The target is a bacterial AtuA-like ferredoxin-fold domain-containing protein.

Target sequence: MSDRVNVRLVDVAHARSGDKGDTANVGVIALRPEWYDLLARELTVERVAGHFRGMIDGPVERFELPNLNALNFLLHGALDGGGTLSLKTDAQGKVYSTALLRMVLHVPADEAERLGLPAAGAA

Starting antibody Fv, numbered sequentially along each chain: VH: EVQLVQSGAEVKKPGESLKISCKGSGYEDDDYIFGWVRQMPGKGLEWMGMIDLDIMMPRYSPSFQGQVTISADKSITTAYLQWSSLKASDTAMYYCARFDKDKNSFGIVPWGQGTLVTVSS VL: DIVMTQTPLSSPVTLGQPASISCRSSQSPLDSDRKPSVSWLQQRPGQPPRLLIYKNDNRESGVPDRFSGSGAGTDFTLKISRVEAEDVGVYYCMQNKGRLRTFGGGTKVEIK

Backbone model:
Amino acid sequence: MSDRVNVRLVDVAHARSGDKGDTANVGVIALRPEWYDLLARELTVERVAGHFRGMIDGPVERFELPNLNALNFLLHGALDGGGTLSLKTDAQGKVYSTALLRMVLHVPADEAERLGLPAAGAA
Amino acid sequence: EVQLVQSGAEVKKPGESLKISCKGSGYEDDDYIFGWVRQMPGKGLEWMGMIDLDIMMPRYSPSFQGQVTISADKSITTAYLQWSSLKASDTAMYYCARFDKDKNSFGIVPWGQGTLVTVSS
Amino acid sequence: DIVMTQTPLSSPVTLGQPASISCRSSQSPLDSDRKPSVSWLQQRPGQPPRLLIYKNDNRESGVPDRFSGSGAGTDFTLKISRVEAEDVGVYYCMQNKGRLRTFGGGTKVEIK
Repeated sequence: MSDRVNVRLVDVAHARSGDKGDTANVGVIALRPEWYDLLARELTVERVAGHFRGMIDGPVERFELPNLNALNFLLHGALDGGGTLSLKTDAQGKVYSTALLRMVLHVPADEAERLGLPAAGAA
Repeated sequence: EVQLVQSGAEVKKPGESLKISCKGSGYEDDDYIFGWVRQMPGKGLEWMGMIDLDIMMPRYSPSFQGQVTISADKSITTAYLQWSSLKASDTAMYYCARFDKDKNSFGIVPWGQGTLVTVSS
Repeated sequence: DIVMTQTPLSSPVTLGQPASISCRSSQSPLDSDRKPSVSWLQQRPGQPPRLLIYKNDNRESGVPDRFSGSGAGTDFTLKISRVEAEDVGVYYCMQNKGRLRTFGGGTKVEIK
């Protein structure tokens, strides 16, 4: 029943982040246009919220920007006085885009082959 | 077996620095989050903060923000708790524990054995 | 911060009798998965804390079935159906919502 492969998000998307108040803003852009529909299917609000469990206090919102092959996530309650800033707001924002890109997608093997997705080593 | 092993007991004077450690062993996890808990003599448990070893981002309880530094070395799966200047009121047992995101809880892997820190003149 | 108010402070119990420990949270501890993020810990004398219950009512592996958790809203309960001598210790509730982690003040269970 192993008809799925692991695909690292960092291998199929680029991410950039910014800050607005206590919210981190993370844009995710497909590296190929044909991969956007996969990202939109896999990067649900629920999965992203689970990925950041323990790190944010508020909800996750998602906005689709299909004309840019991108998704934008708002991570509410992500920025706080704790590590504020460790006095570096920009550094804190970059953590969230890097952290999001560490997600691993579990994609049907036939779909991964059809889309030409780079397979992640299980190692 | 997965386990958390803490550094040994410490006897210190006020004003000295200290760094204690918690090492995880038993490779399997891709989401390693370590938490630190203080227990002053005869008192209950107090949450200090945590760090995610994958992104190296510490999060502090407001009561401990600026009082301690939480850090880690991912290459040896080790979290640290450190003070730049110890006070007598830092005398306590310090526990580490690992967070499980799916179960949203600490202690799926048994807690560390504790590090007793004694700060006295 | 979510404050966890735990009662009673001390629960002396006759062997074989039930014990019930309550926690009240100042706010609902529902997580993004819409389940209460409440854990129960046991600390036997001289030992580190041990997880008993996670996500309100899930018993951790190796925990005897005489331990059960329940609750909804802001009110949560740990029950020990038949207290045994090995159950002596201090019990803590803990909430894990978001970045916030807070403990109840503890309940000492001891044998009469």

All structures and binding outcomes here are predictions, with no experimental measurements behind them.

What happens when the starting design, our first template, receives VH p.Met57Thr / VL p.Asp33Gly?

Result: Predicted affinity is lower. In the template, VH Met57 in CDR-H2 lies against target Val95 and Tyr96, while VL Asp33 in CDR-L1 makes no steady contact. The variant cannot be placed confidently. Threonine may be too short and polar for that hydrophobic surface, but the glycine could also contribute.

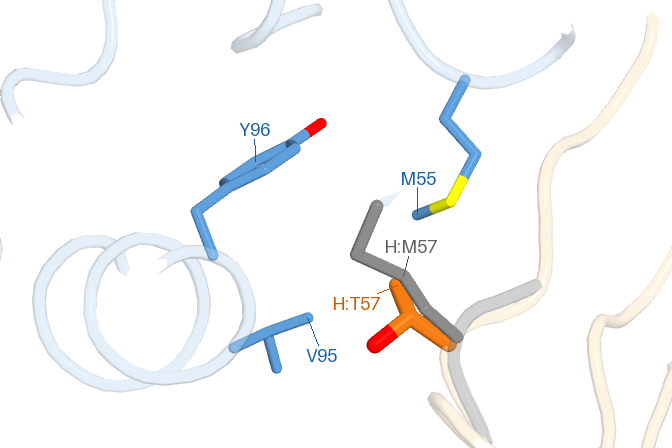
VH p.Met57Thr is overlaid on the template's pose, with the old side chain gray, the new one orange, and target Met55, Val95 and Tyr96 blue. Dashes in these pictures mark polar contacts in a single prediction; the text goes by what most predictions agree on, which may be fewer bonds.

How does the template respond to VH p.Arg59Asn / VL p.Gly98Tyr / VL p.Arg99Tyr?

Result: This step is computed to be unfavorable. Both arginines form salt bridges with target Asp80. VH Arg59 in CDR-H2 also hydrogen-bonds to target Tyr96 and the backbone of Met55 and Ala78. In CDR-L3, VL Arg99 pairs with target Asp57, which VL Gly98 only grazes. No reliable pose emerges, plausibly because an acidic patch loses its positive partners.

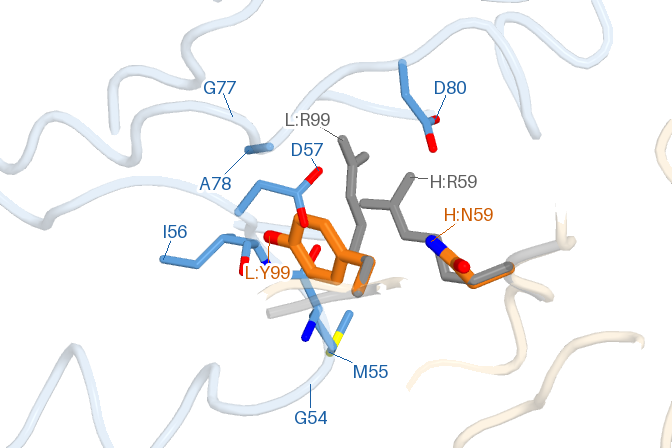
VL p.Arg99Tyr / VH p.Arg59Asn is overlaid on the template's pose near target Met55, Asp57 and Asp80.

What about VH p.Asn104Gln / VL p.Arg99Leu?

Result: Predicted affinity falls. VH Asn104 in CDR-H3 rests against target Arg53, and glutamine lengthens that side chain. Leucine cannot reproduce the salt bridges of VL Arg99. Either change might matter, and the variant's contacts are uncertain.

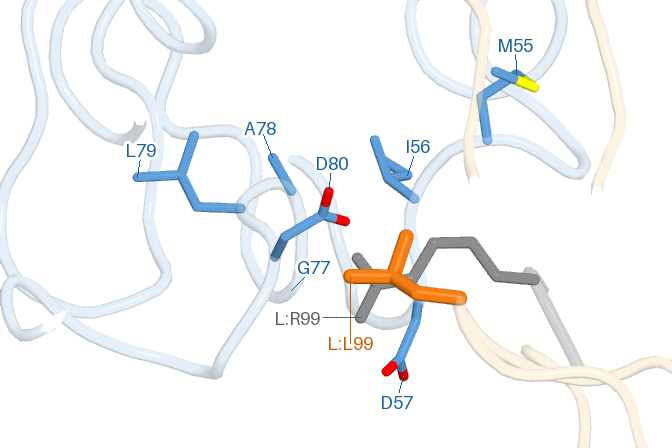
VL p.Arg99Leu is shown with target Met55, Asp57 and Asp80.

Which way does VL p.Gly98Leu / VL p.Leu100Arg move the prediction?

Result: The pair is predicted to impair binding. Both original CDR-L3 residues only brush the target loop around Asp57. Added bulk or charge might disturb CDR-L3, but there is no dependable pose to confirm this.

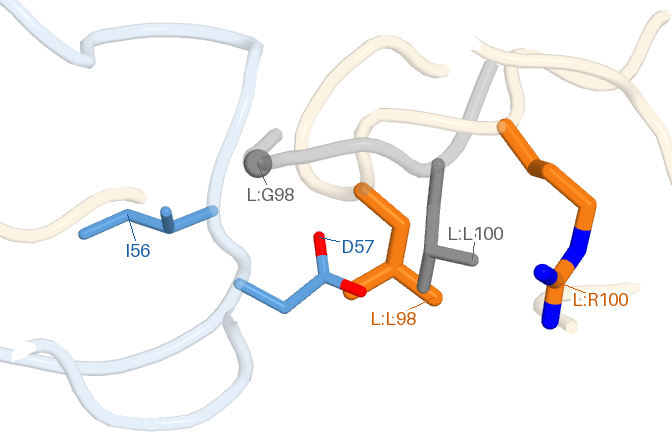
VL p.Gly98Leu / VL p.Leu100Arg appears beside target Ile56 and Asp57.

What follows from VH p.Asp31Asn / VH p.Met56Leu / VH p.Phe106Leu?

Result: Predicted affinity rises, and this variant becomes the template. These positions, one in each VH CDR, make no steady target contact before or after. Elsewhere, VL Arg99 gains a hydrogen bond to the backbone of target Leu79. The effect may be indirect, and no single substitution can be credited.

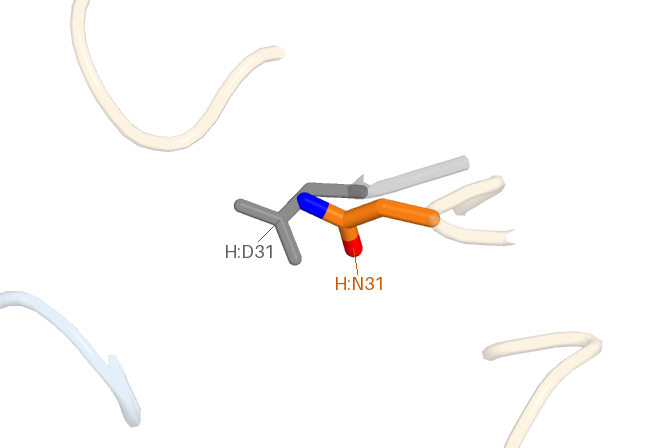
VH p.Asp31Asn is shown with no target residue close enough to draw.

How does VH p.Met57Leu / VH p.Pro58Thr fare?

Result: It is predicted to improve binding, and both substitutions are carried forward. VH Met57 lies against target Gln92 and Tyr96 in the outgoing template, whereas leucine meets Phe52, Met55 and Tyr96. VH Thr58 lightly touches target Met55, where proline had no steady contact.

The pose also shifts. VH Ile33 now meets target Gly54 and Met55, VH Met50 moves from target Gly54 to Met55, and VH Asp54 loses its salt bridge to target Arg102. Branched leucine may fit the hydrophobic patch better, and removing proline may let the loop adjust.

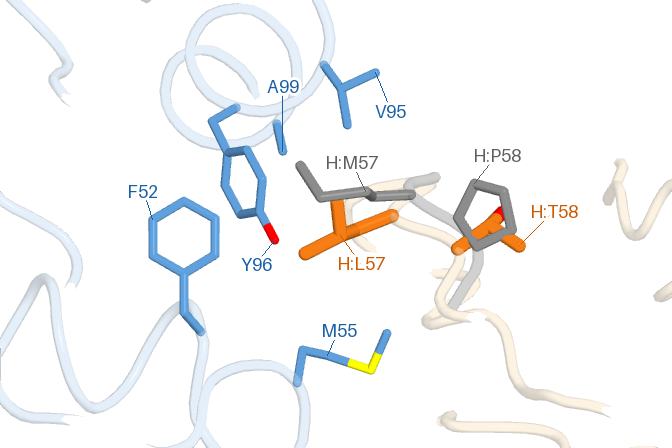
VH p.Met57Leu / VH p.Pro58Thr is shown near target Phe52, Met55 and Tyr96, with the earlier binder overlaid on the variant's pose.

What does VH p.Leu57Phe do on its own?

Result: Predicted affinity falls sharply. Leucine's fit against target Phe52, Met55 and Tyr96 gives way to an uncertain pose. Hydrophobicity alone seems insufficient here, as the rigid ring is probably too large.

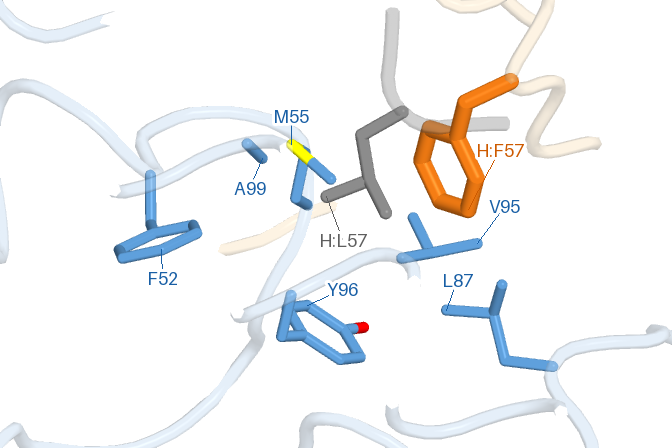
VH p.Leu57Phe is shown among target Phe52, Met55, Val95 and Tyr96.

Turning to CDR-H3, what comes of VH p.Lys101Asp / VH p.Asp102Met?

Result: The variant is far inferior by the score. In the template, VH Lys101 lies along target Arg53 while VH Asp102 forms a salt bridge with it. Methionine cannot keep that bridge, and an aspartate one position earlier apparently does not compensate, although the new contacts cannot be assigned.

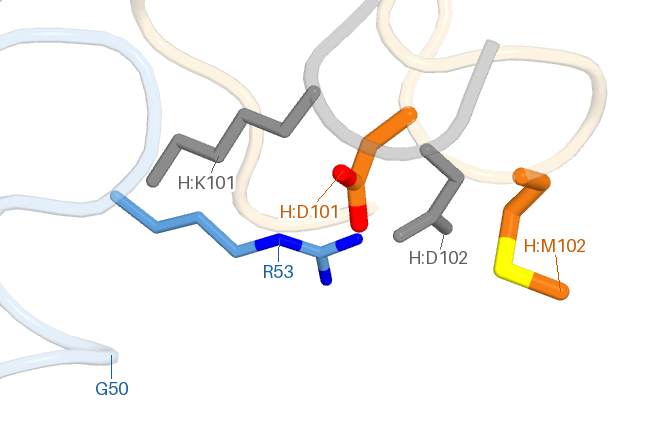
VH p.Lys101Asp / VH p.Asp102Met is overlaid on the template's pose beside target Gly50 and Arg53.

And VH p.Arg59Val / VH p.Lys101Trp?

Result: This is computed to be strongly unfavorable, with no trustworthy pose. Valine's side chain can replace neither the salt bridge from VH Arg59 to target Asp80 nor its hydrogen bond to the Met55 backbone. Tryptophan may also crowd target Arg53.

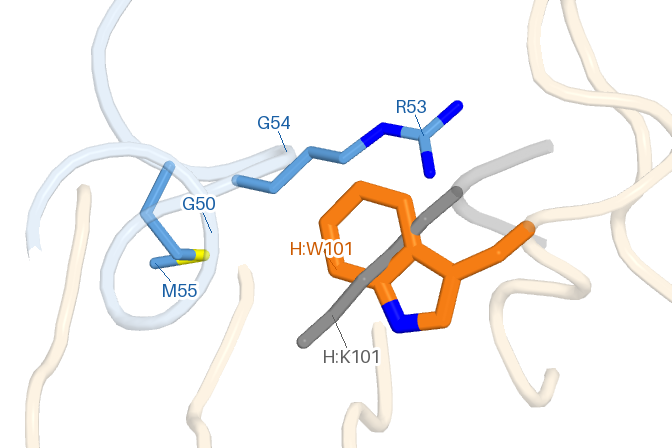
VH p.Lys101Trp is overlaid on the template's pose near target Arg53, Gly54 and Met55.

What is the effect of VH p.Arg59Leu / VL p.Arg99Leu / VL p.Arg101Thr?

Result: Predicted affinity is much lower. Along with VH Arg59, this step removes VL Arg99, which contacts target Asp57 and Asp80, and VL Arg101, which skims target Gly54. The variant's placement is unresolved, but losing so much positive charge near acidic loops is a plausible cause.

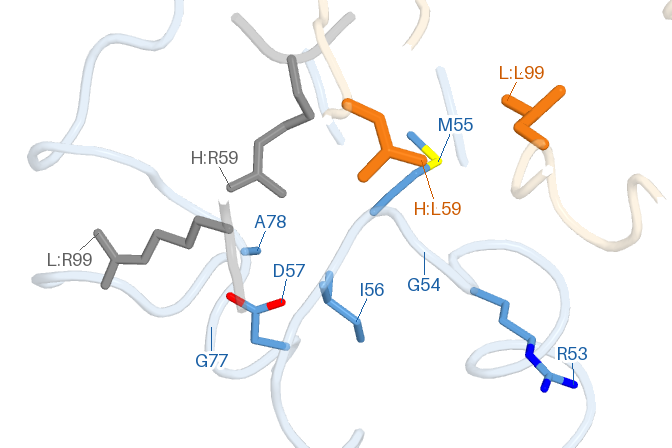
VH p.Arg59Leu / VL p.Arg99Leu is shown with target Gly54, Met55, Asp57 and Ala78.

Where does VH p.Met50Tyr / VH p.Arg59Ser / VL p.Gly98Arg lead?

Result: It is predicted to impair binding severely, and no convincing complex is modelled. VH Met50 and Arg59 both press against target Met55 in the template, while VL Gly98 hardly reaches target Asp57. Tyrosine may be too bulky, and serine is too short to stand in for arginine. The individual effects cannot be separated.

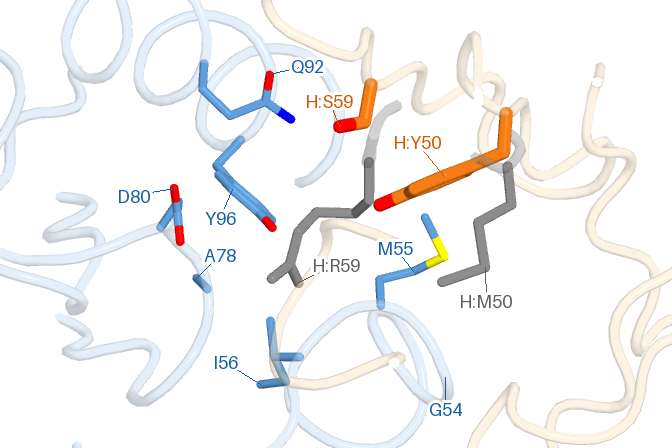
VH p.Arg59Ser / VH p.Met50Tyr appears with target Met55, Asp80 and Tyr96.

How does VH p.Leu57Val / VH p.Lys101Trp compare with the template?

Result: Predicted affinity falls steeply, and the pose is uncertain. Valine may not span target Phe52, Met55 and Tyr96 as leucine does, but replacing the lysine beside target Arg53 with tryptophan could equally be responsible.

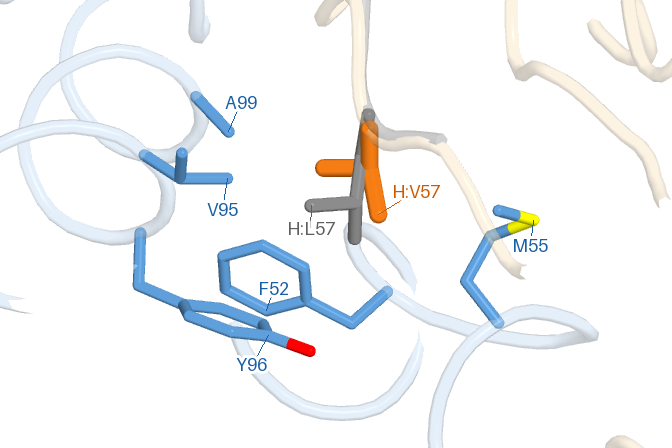
VH p.Leu57Val is overlaid on the template's pose near target Phe52, Met55 and Tyr96.

What happens with VH p.Leu56Gln / VH p.Lys101Ile?

Result: The variant is inferior by the score. VH Gln56 touches target Arg102, as leucine does in the current template. VH Ile101 keeps the contact with target Arg53 and adds Gly54. These contacts do not explain the decline.

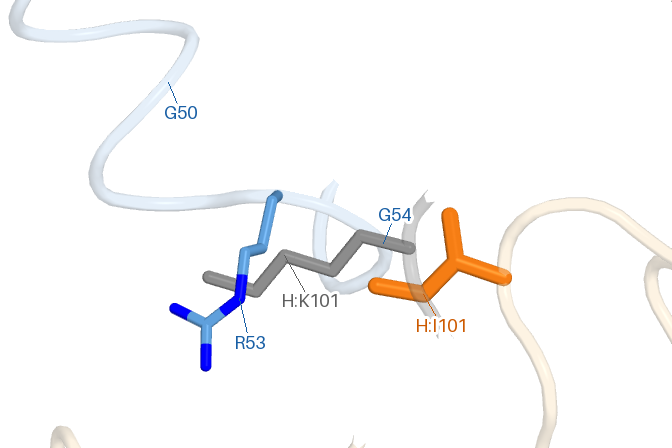
VH p.Lys101Ile is shown beside target Gly50, Arg53 and Gly54.

What does VH p.Lys103Ser change?

Result: Predicted affinity is higher, so serine joins the template. Neither residue at this CDR-H3 position steadily contacts the target. Elsewhere, VL Arg99 gains contact with target Gly54, and VL Asp31 comes near the like-charged target Asp57. The contacts offer no clear reason for the gain.

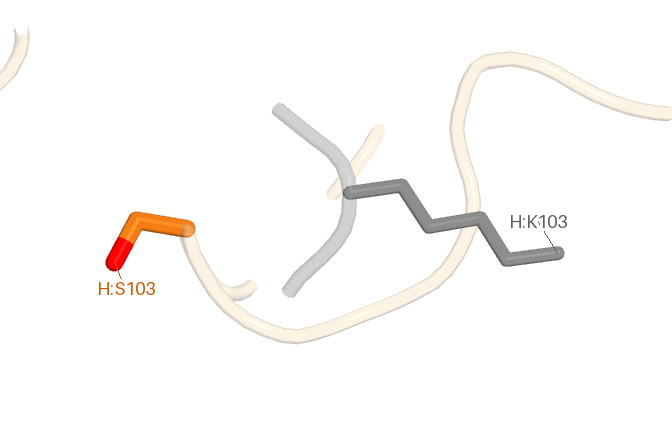
VH p.Lys103Ser is shown with the earlier binder overlaid on the variant's pose and no target residue near enough to draw.

How does the template take VL p.Gly98Arg / VL p.Arg99Ala?

Result: The pair is computed to be favorable and is kept. VL Arg98 rests against target Asp57, which glycine only grazed. VL Ala99 trades arginine's contact with target Gly54 for one with Met55, and its backbone hydrogen-bonds to target Asp57.

VH Arg59 gains a salt bridge to that same aspartate, VL Asp31 no longer sits close to it, and VH Lys101 loses a contact with target Gly54. Together, the substitutions may arrange the charges around target Asp57 better.

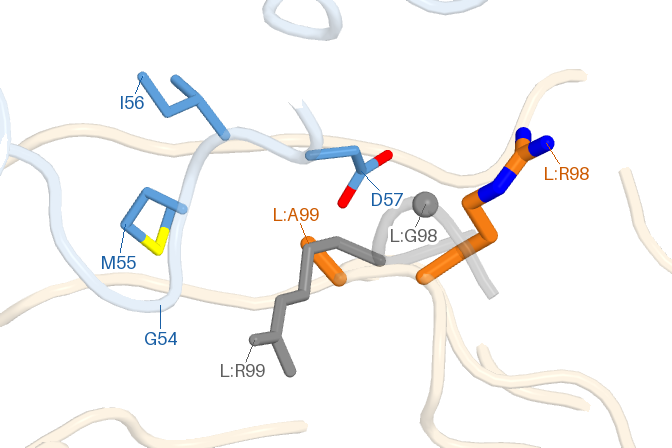
VL p.Gly98Arg / VL p.Arg99Ala is shown with target Gly54, Met55, Ile56 and Asp57.

This variant is the best overall, with predicted affinity far higher than at the start and a moderately confident modelled interface.

Final design: VH: EVQLVQSGAEVKKPGESLKISCKGSGYEDDNYIFGWVRQMPGKGLEWMGMIDLDILLTRYSPSFQGQVTISADKSITTAYLQWSSLKASDTAMYYCARFDKDSNSLGIVPWGQGTLVTVSS VL: DIVMTQTPLSSPVTLGQPASISCRSSQSPLDSDRKPSVSWLQQRPGQPPRLLIYKNDNRESGVPDRFSGSGAGTDFTLKISRVEAEDVGVYYCMQNKRALRTFGGGTKVEIK

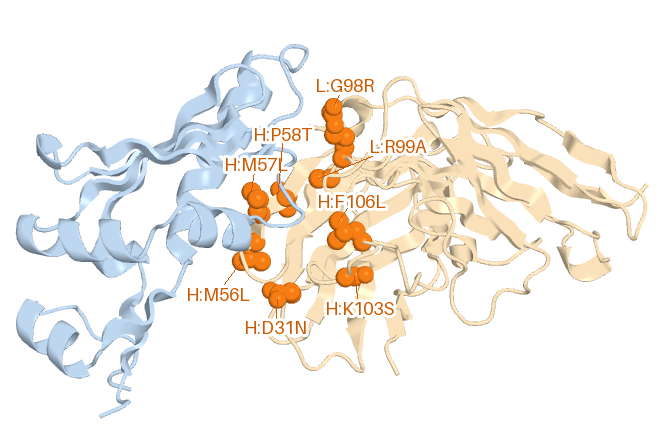
The whole final complex has the target in pale blue, the binder in pale orange, and side chains that differ from the start as orange spheres.

The predictions favor a hydrophobic center flanked by complementary charges. Target Phe52, Met55, Val95, Tyr96 and Ala99 are met by VH Leu57, which arrived together with VH Thr58. VH Ile33, Met50 and Ile55 extend this nonpolar surface. On one side, VH Arg59 bridges target Asp57 and Asp80 and hydrogen-bonds to the nearby backbone, while VL Arg98 and Ala99 work as a pair beside target Asp57. On the other, target Arg53 is matched by the long side chain of VH Lys101 and the acidic VH Asp102.

The clearest thing to avoid is phenylalanine at VH position 57. Shorter side chains there, and replacements of VH Arg59 or Lys101, also accompany lower predicted affinity, although they were only tried alongside other substitutions.